Interviewer: What is the starting design, and how does it sit on its target?

The target, sulfurtransferase TusB from Gammaproteobacteria: MILHTVNKPPSHAALSDCLAVMASDDLMLLIEDGVYCLHEVSGDSRVHVLTPDLEARGLWDRLPAELTAVDYAGFVGLCTRVNKIKTWA

The starting 94-residue minibinder: SRLRELVEELFEDIKEELIEARDEIKEKYPDPEEARRYAKYKIIESFKDILNYLMEEYGDDEEDEEEIIELSRSDAIALIEDDSFFNELFNLNN

A model of the two together, with the target as the first chain:
Amino acid sequence: MILHTVNKPPSHAALSDCLAVMASDDLMLLIEDGVYCLHEVSGDSRVHVLTPDLEARGLWDRLPAELTAVDYAGFVGLCTRVNKIKTWA
Amino acid sequence: SRLRELVEELFEDIKEELIEARDEIKEKYPDPEEARRYAKYKIIESFKDILNYLMEEYGDDEEDEEEIIELSRSDAIALIEDDSFFNELFNLNN
């Protein structure tokens, strides 16, 4: 099980490259500018979004109900659930 | 305990690494809020490295694994939430 972090907006290939390789039991976390991908992946239960980065960009009101938001403590929690973290930049 | 002391030492090493990297971080992220968020991301990366190391070295059974997770998770969160550390690191004016 891998935690994939995506830190680039949807105009970048990072999200599509990540989706092409991530396993069905992998997790994704949108961080930094990757939080702009939230509408692209709103139907995917594997996807989480980091609340400090949403708040920094004024996007917290736009979070789809089906996406799981996590704070830094939640990010740490995700790290305890996976074998490896893979960064998509 | 010996494990608690080791975890404390490993997280002090993270703080020292961030202090050494301060000028590079500030150059890359001139906005202090971005620099602070980047530093927190680096702490979490280092936390995962510490967790993997301790699990390999000391994770003999489920009880030991749970203790390793709790100790390392607790220290990681405490450092991430230590606002005075980040304020001093980046000379933020609050």

Designer: Binder helices 2 and 3 cover the target helix bearing Tyr72, Phe75, Val76, Cys79 and Thr80. Nearby, binder Arg37 forms a salt bridge with target Asp53. All structures and effects here come from computation, with nothing measured experimentally.

Interviewer: Could R37W+K48H+I80F weaken the interaction with the target?

Designer: Yes, it likely weakens it greatly, and no reliable pose emerges. On helix 2, Trp37 cannot keep the salt bridge, and histidine replaces a lysine that hydrogen-bonds to the target backbone. On helix 3, phenylalanine adds bulk beside target Tyr72. Any could be responsible.

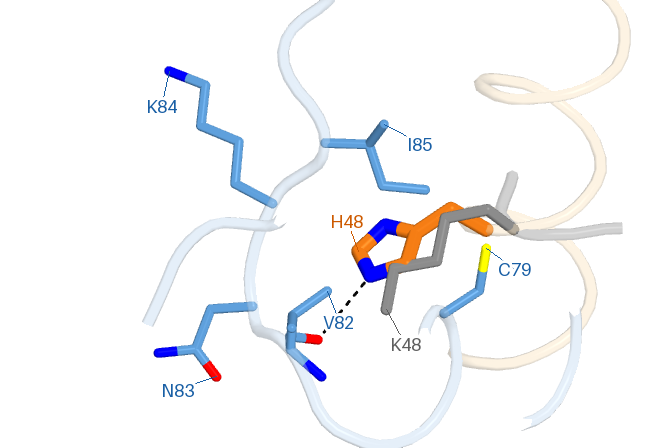
K48H near target Cys79, Val82 and Ile85, with the old side chain gray, the new orange and target residues blue. The close-ups each come from a single predicted structure, whose polar contacts are dashed; only those that persist from model to model count as bonds in the text.

Interviewer: Would Y41F+I44V+S84E bind any differently from the running best?

Designer: Yes, far more weakly, by prediction. On helix 2, Phe41 keeps target Ile31 and Phe75 but loses the hydrogen bond to Thr87. Val44 still meets target Phe75 and Val76, perhaps less snugly. Position 84, on helix 4, makes no lasting contact.

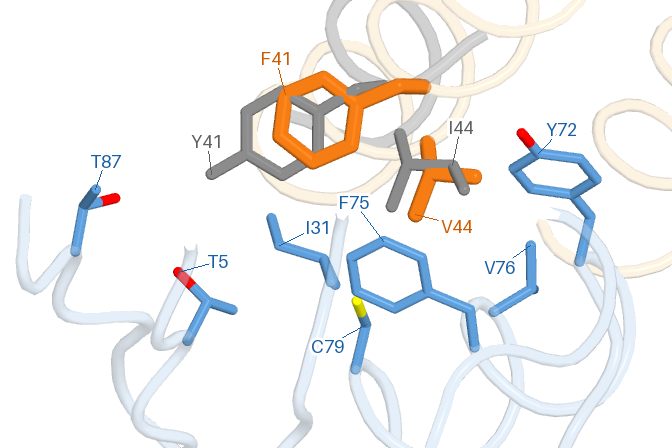
Y41F and I44V with target Ile31, Phe75, Val76 and Thr87.

Interviewer: What happens to binding if we go with L10R+Y38H+K48A?

Designer: It is predicted to improve, making this the running best. His38, on helix 2, gains a hydrogen bond to target Glu32. Ala48 gives up lysine's backbone bonds but still rests against target Cys79 and Ile85, where a small hydrophobic group may suit. Arg10, on helix 1, is outside the interface. No substitution can be credited alone.

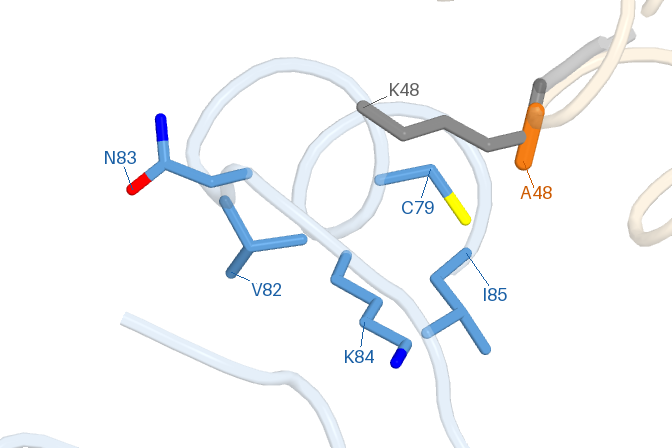
K48A beside target Cys79, Val82 and Ile85.

Interviewer: Is the A48V+L51F+N52A candidate worth pursuing for binding?

Designer: No, it is expected to bind worse. Along helix 2, Val48 and Phe51 keep the same partners, target Cys79, Ile85 and Thr80, but may crowd them. Ala52 loses a faint touch on target Asn83, and binder His38 loses its hydrogen bond.

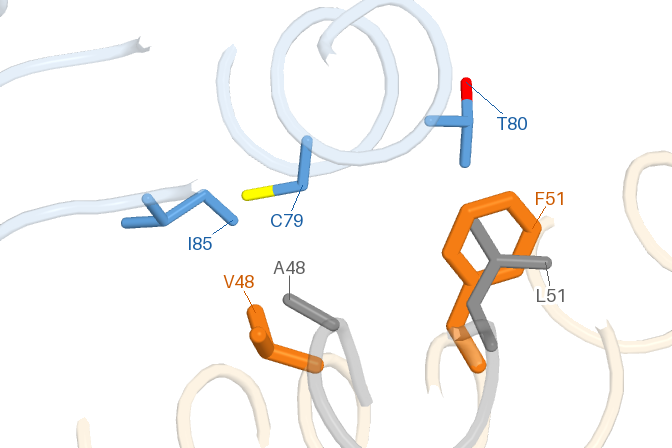
A48V and L51F against target Cys79, Thr80 and Ile85.

Interviewer: What's the binding outcome of E34D+F47A+N52D?

Designer: A large predicted reduction. On helix 2, the shorter Asp34 loses the salt bridge to target Arg57, while Ala47 abandons target Val76 and Cys79, probably leaving a hydrophobic gap. Asp52, like asparagine, only grazes target Asn83.

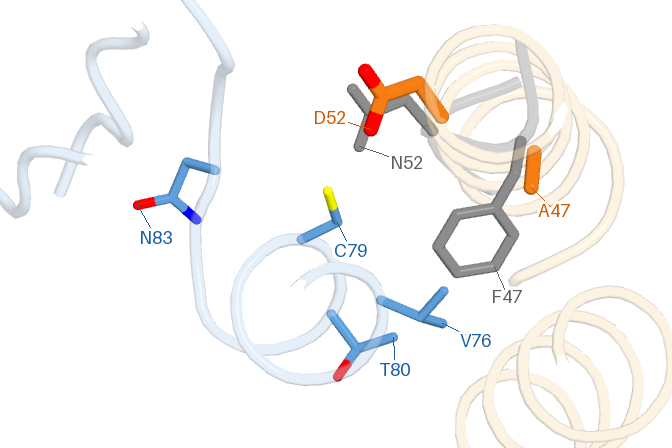
F47A and N52D with target Val76, Cys79 and Asn83.

Interviewer: Can you tell me how binding shifts, if at all, with I44W+E45N+I80M?

Designer: The prediction shifts sharply downward, with no dependable pose. Tryptophan may be too large for Ile44's place against target Phe75 and Val76. However, the substitutions at helix 2's Glu45, near target Thr87, and Ile80, on target Tyr72, could contribute.

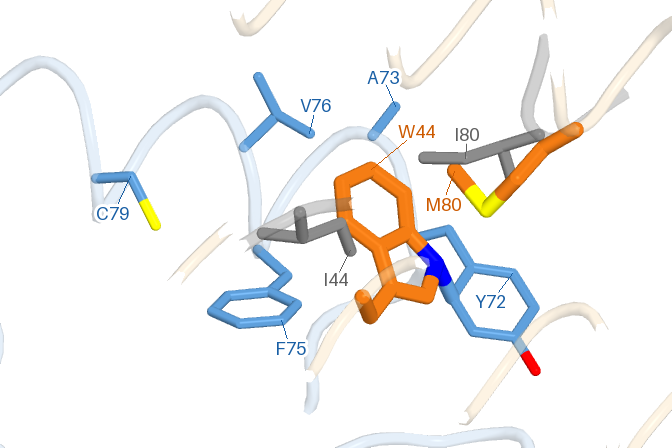
I44W and I80M by target Tyr72, Phe75 and Val76.

Interviewer: Could R37Q+K40L+F47V weaken the interaction?

Designer: Yes, probably severely, and the placement is again uncertain. Glutamine lacks the charge to pair with target Asp53, leucine replaces helix 2's lysine against target Tyr72, and valine offers target Val76 and Cys79 less surface than phenylalanine.

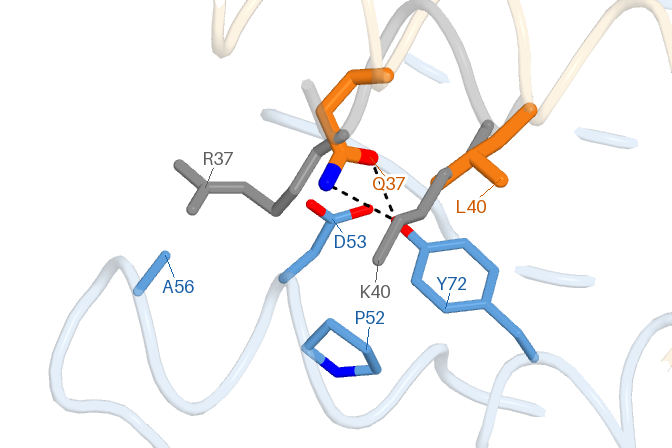
R37Q and K40L near target Pro52, Asp53 and Tyr72.

Interviewer: Would H38V+E45V+L51M bind differently from the running best?

Designer: Yes, more weakly in the model. Val38 cannot hydrogen-bond to target Glu32, a plausible cost. Val45 loses a light contact with target Thr87, while Met51 stays against target Thr80.

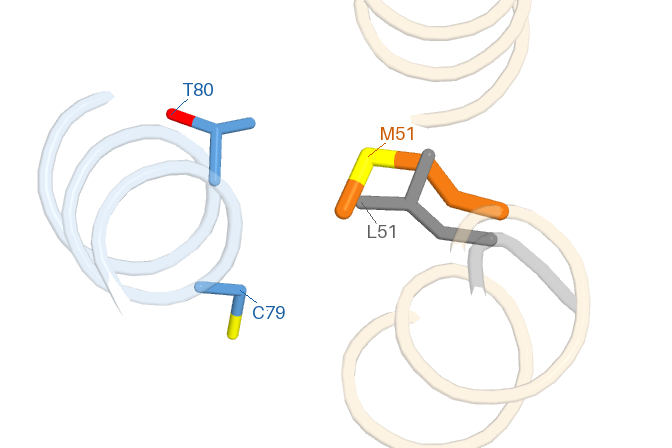
L51M beside target Cys79 and Thr80.

Interviewer: What happens with Y29L+Y41F+A48V?

Designer: Predicted binding gets weaker. Leu29, in the loop before helix 2, loses tyrosine's hydrogen bond to target Glu32. Phe41 and Val48 keep their hydrophobic partners, although this is another setback involving valine at 48.

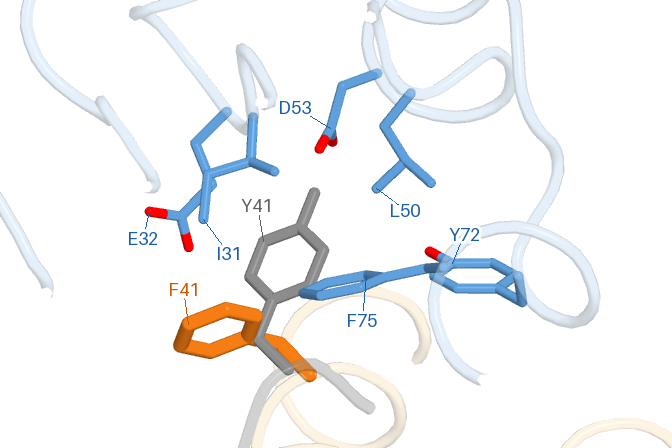
Y41F with target Ile31, Glu32 and Phe75.

Interviewer: Is L3Y+I77L+N93P worth pursuing?

Designer: Yes, it is predicted to bind better and becomes the running best. On helix 3, Leu77 reaches target Ala73 as well as Val76, perhaps because it branches farther out than isoleucine. Binder Tyr29 also settles against target Glu32. Tyr3, on helix 1, and Pro93, in the tail, make no lasting contact, though they could act indirectly.

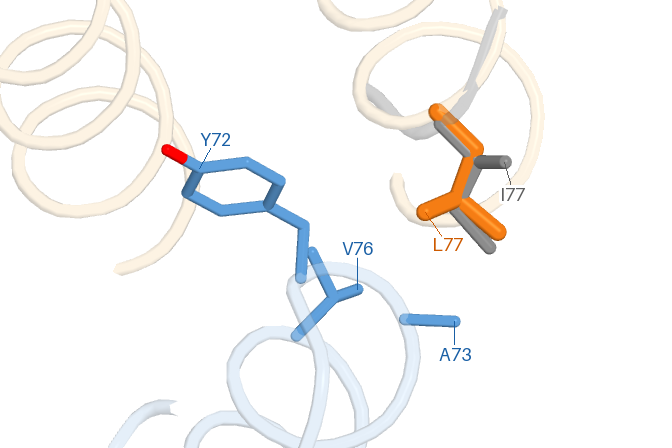
I77L next to target Ala73 and Val76.

Interviewer: What's the outcome of I14V+M55K+S74K?

Designer: No meaningful shift is predicted, so the running best stays. These positions, on helices 1, 2 and 3 respectively, do not engage the target before or after.

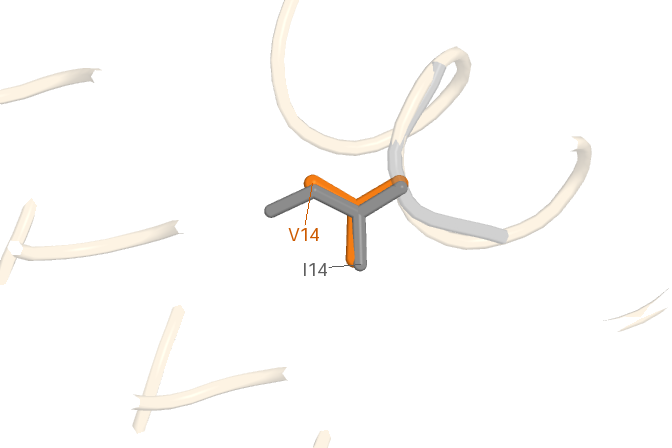
I14V, with no target residue near enough to draw.

Interviewer: How does binding shift, if at all, with K40Q+I44V+I69K?

Designer: It shifts far downward in the prediction. Gln40 and Val44 keep their partners, and helix 3's Lys69 adds hydrogen bonds to the backbone of target Thr80 and Val82. Yet binder Arg37 loses target Asp53, and binder Tyr29 slips off target Glu32. The binder may be settling into a poorer position despite the new bonds.

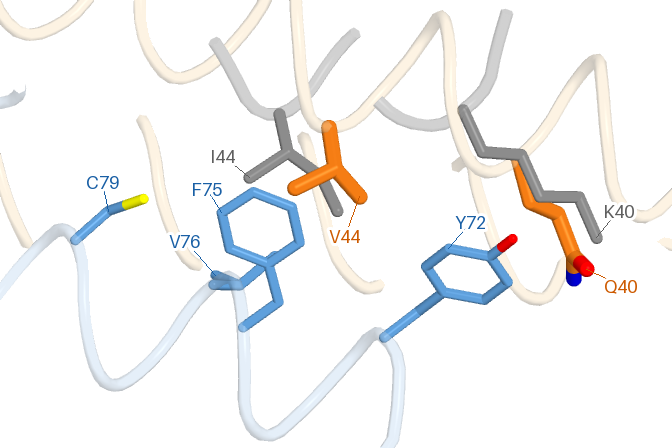
I44V and K40Q against target Tyr72, Phe75 and Val76.

Interviewer: Could R37I+N52E+L77V weaken the interaction?

Designer: Yes, it likely weakens it greatly. Ile37 loses target Pro52 and the Asp53 salt bridge, merely brushing Tyr72. Glu52 loses asparagine's hydrogen bond to the backbone of target Asn83. Val77 retains its partners, so the polar losses look more suspect.

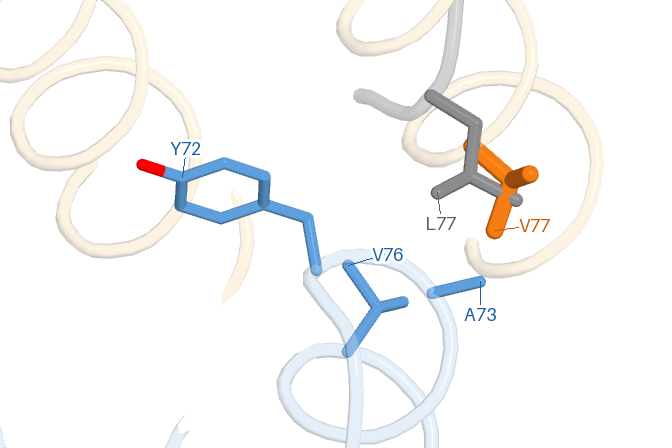
L77V beside target Ala73 and Val76.

Interviewer: Would Y29M+E34A+R37K bind differently from the running best?

Designer: Yes, much more weakly, as modelled. Met29 hardly reaches target Glu32, and Ala34 loses the salt bridge to target Arg57. Lys37 keeps the positive charge but only skims target Asp53, suggesting that arginine's reach and shape matter too.

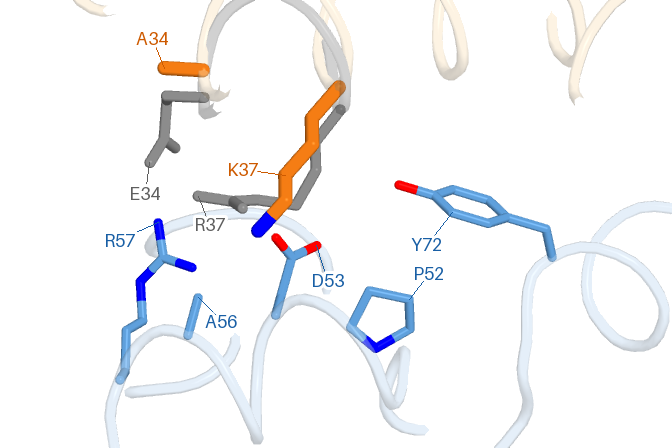
R37K and E34A near target Pro52, Asp53 and Arg57.

Interviewer: What happens if we go with K28E+Y41F+F86L?

Designer: Predicted binding improves, and this becomes the running best. Phe41 stays on target Ile31 and Phe75 without the hydrogen bond to Thr87, so the hydroxyl seems dispensable, and the earlier Y41F setbacks may stem from the accompanying substitutions. Glu28, on helix 1, and Leu86, on helix 4, lie off the interface. The contacts don't explain the gain.

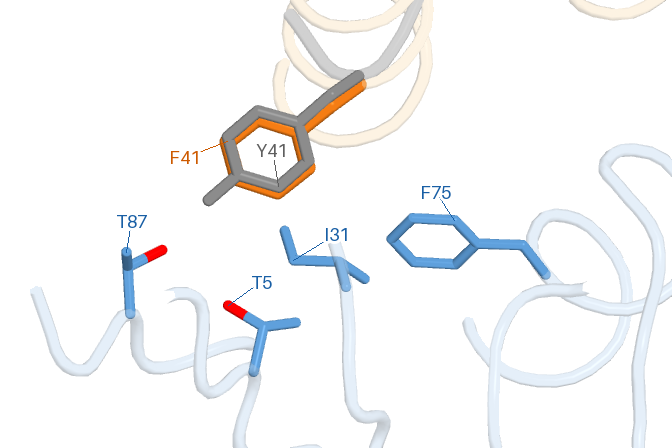
Y41F with target Thr5, Ile31, Phe75 and Thr87.

Interviewer: Is A21E+E45V+L71E worth pursuing?

Designer: Not for binding, which is predicted to stay about the same. Val45 loses a hydrogen bond to target Thr87, while binder Phe41 picks up target Thr5, possibly compensating. Glu21, on helix 1, and Glu71, on helix 3, make no lasting contact.

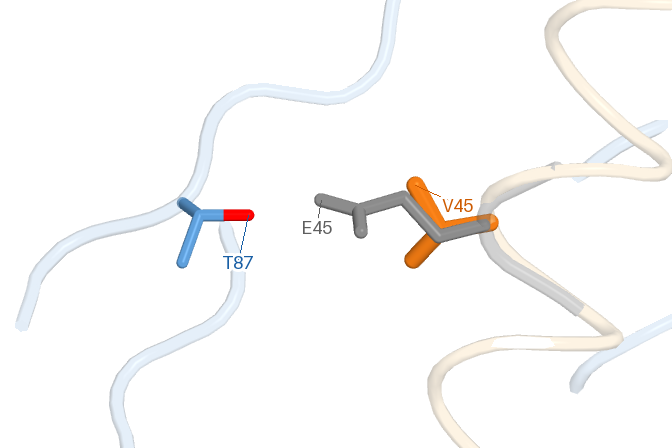
E45V beside target Thr87.

Interviewer: What's the outcome of I44E+L51F+L77R?

Designer: A steep predicted reduction, without a trustworthy pose. Glu44 and Arg77 put charges where hydrophobic side chains cover target Val76 and its neighbors, and burying unpaired charges is usually costly. Phe51 also adds bulk by target Thr80.

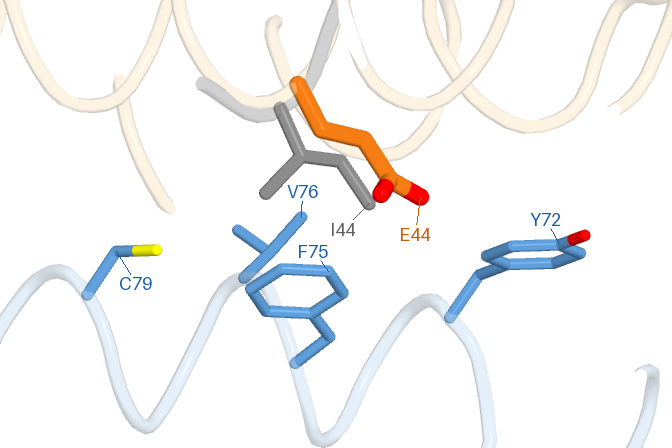
I44E laid onto the earlier design's pose, near target Tyr72, Phe75 and Val76.

Interviewer: How does binding shift, if at all, with R37S+I44V+L77V?

Designer: It is computed to shift downward. Ser37 makes a backbone hydrogen bond with target Tyr72 but loses target Pro52 and Asp53, and binder Glu34 lets go of target Arg57. Both valines keep their partners, though with less surface to offer.

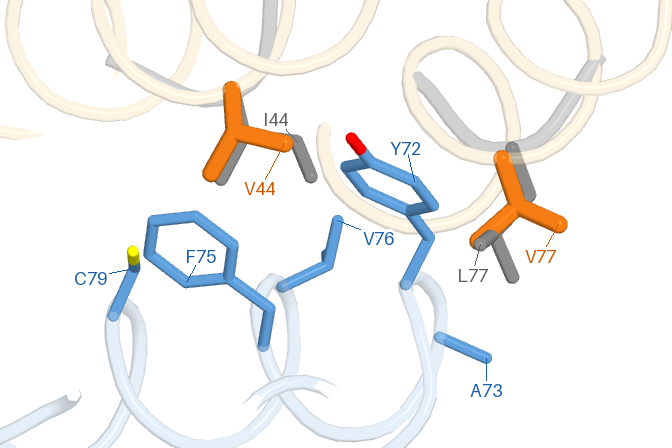
I44V and L77V with target Tyr72, Ala73, Phe75 and Val76.

Interviewer: Could A21E+R73E+L77I weaken the interaction?

Designer: Unlikely; it should stay similar. On helix 3, Glu73 lies against target Val76 as arginine does, so the charge seems unimportant. Ile77 loses target Ala73, which cautions against crediting leucine alone for the earlier gain. Glu21 remains outside the interface.

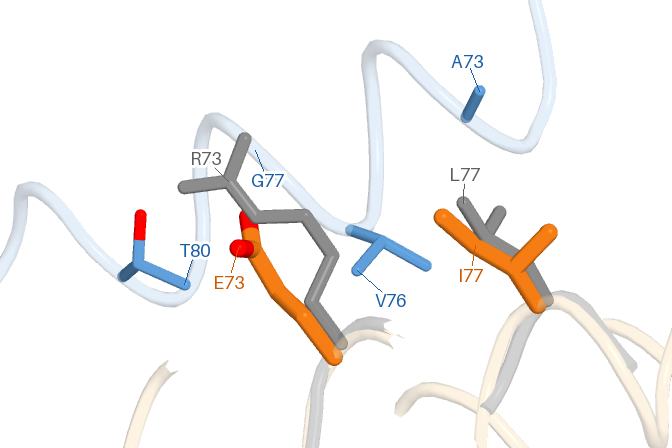
R73E and L77I near target Ala73, Val76 and Thr80.

Interviewer: Which design comes out best overall?

Designer: The one carrying L10R+Y38H+K48A, L3Y+I77L+N93P and K28E+Y41F+F86L. It has a confidently modelled interface and is predicted to bind far better than the start.

Its sequence is: SRYRELVEERFEDIKEELIEARDEIKEEYPDPEEARRHAKFKIIESFADILNYLMEEYGDDEEDEEEIIELSRSDALALIEDDSFLNELFNLPN

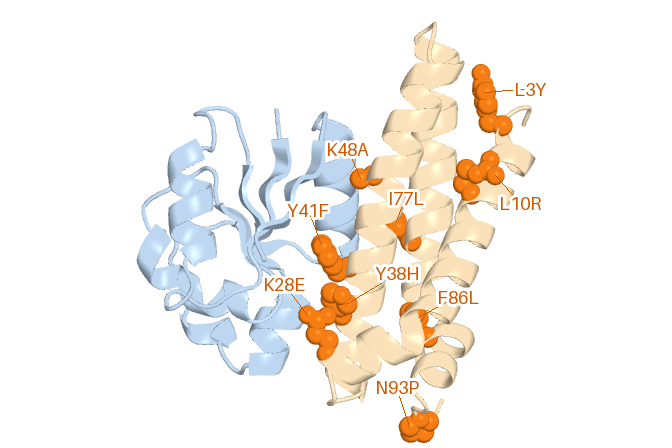
The whole final complex, with the target pale blue, the binder pale orange and side chains that differ from the start as orange spheres.

Interviewer: What does this target want from a binder?

Designer: The predictions favor hydrophobic cover for its helix: binder Ile44 on target Tyr72, Phe75 and Val76, binder Phe47 on target Val76, Cys79 and Thr80, and binder Phe41 on target Ile31 and Phe75. Around these, they favor a small alanine at binder position 48, leucine at 51, leucine or isoleucine at 77, and keeping Lys40, Ile69 and Ile80.

At the polar edge, they favor binder Arg37 paired with target Asp53, binder Glu34 with target Arg57, and binder Tyr29 and His38 hydrogen-bonding to target Glu32. Binder Asn52 reaches the target backbone, while positions 45 and 73 look more tolerant.

They disfavor replacing binder Arg37, even with lysine, resizing or charging Ile44, shrinking Phe47, and adding bulk to Ala48 or Leu51. Because the substitutions come in groups, each preference remains an inference.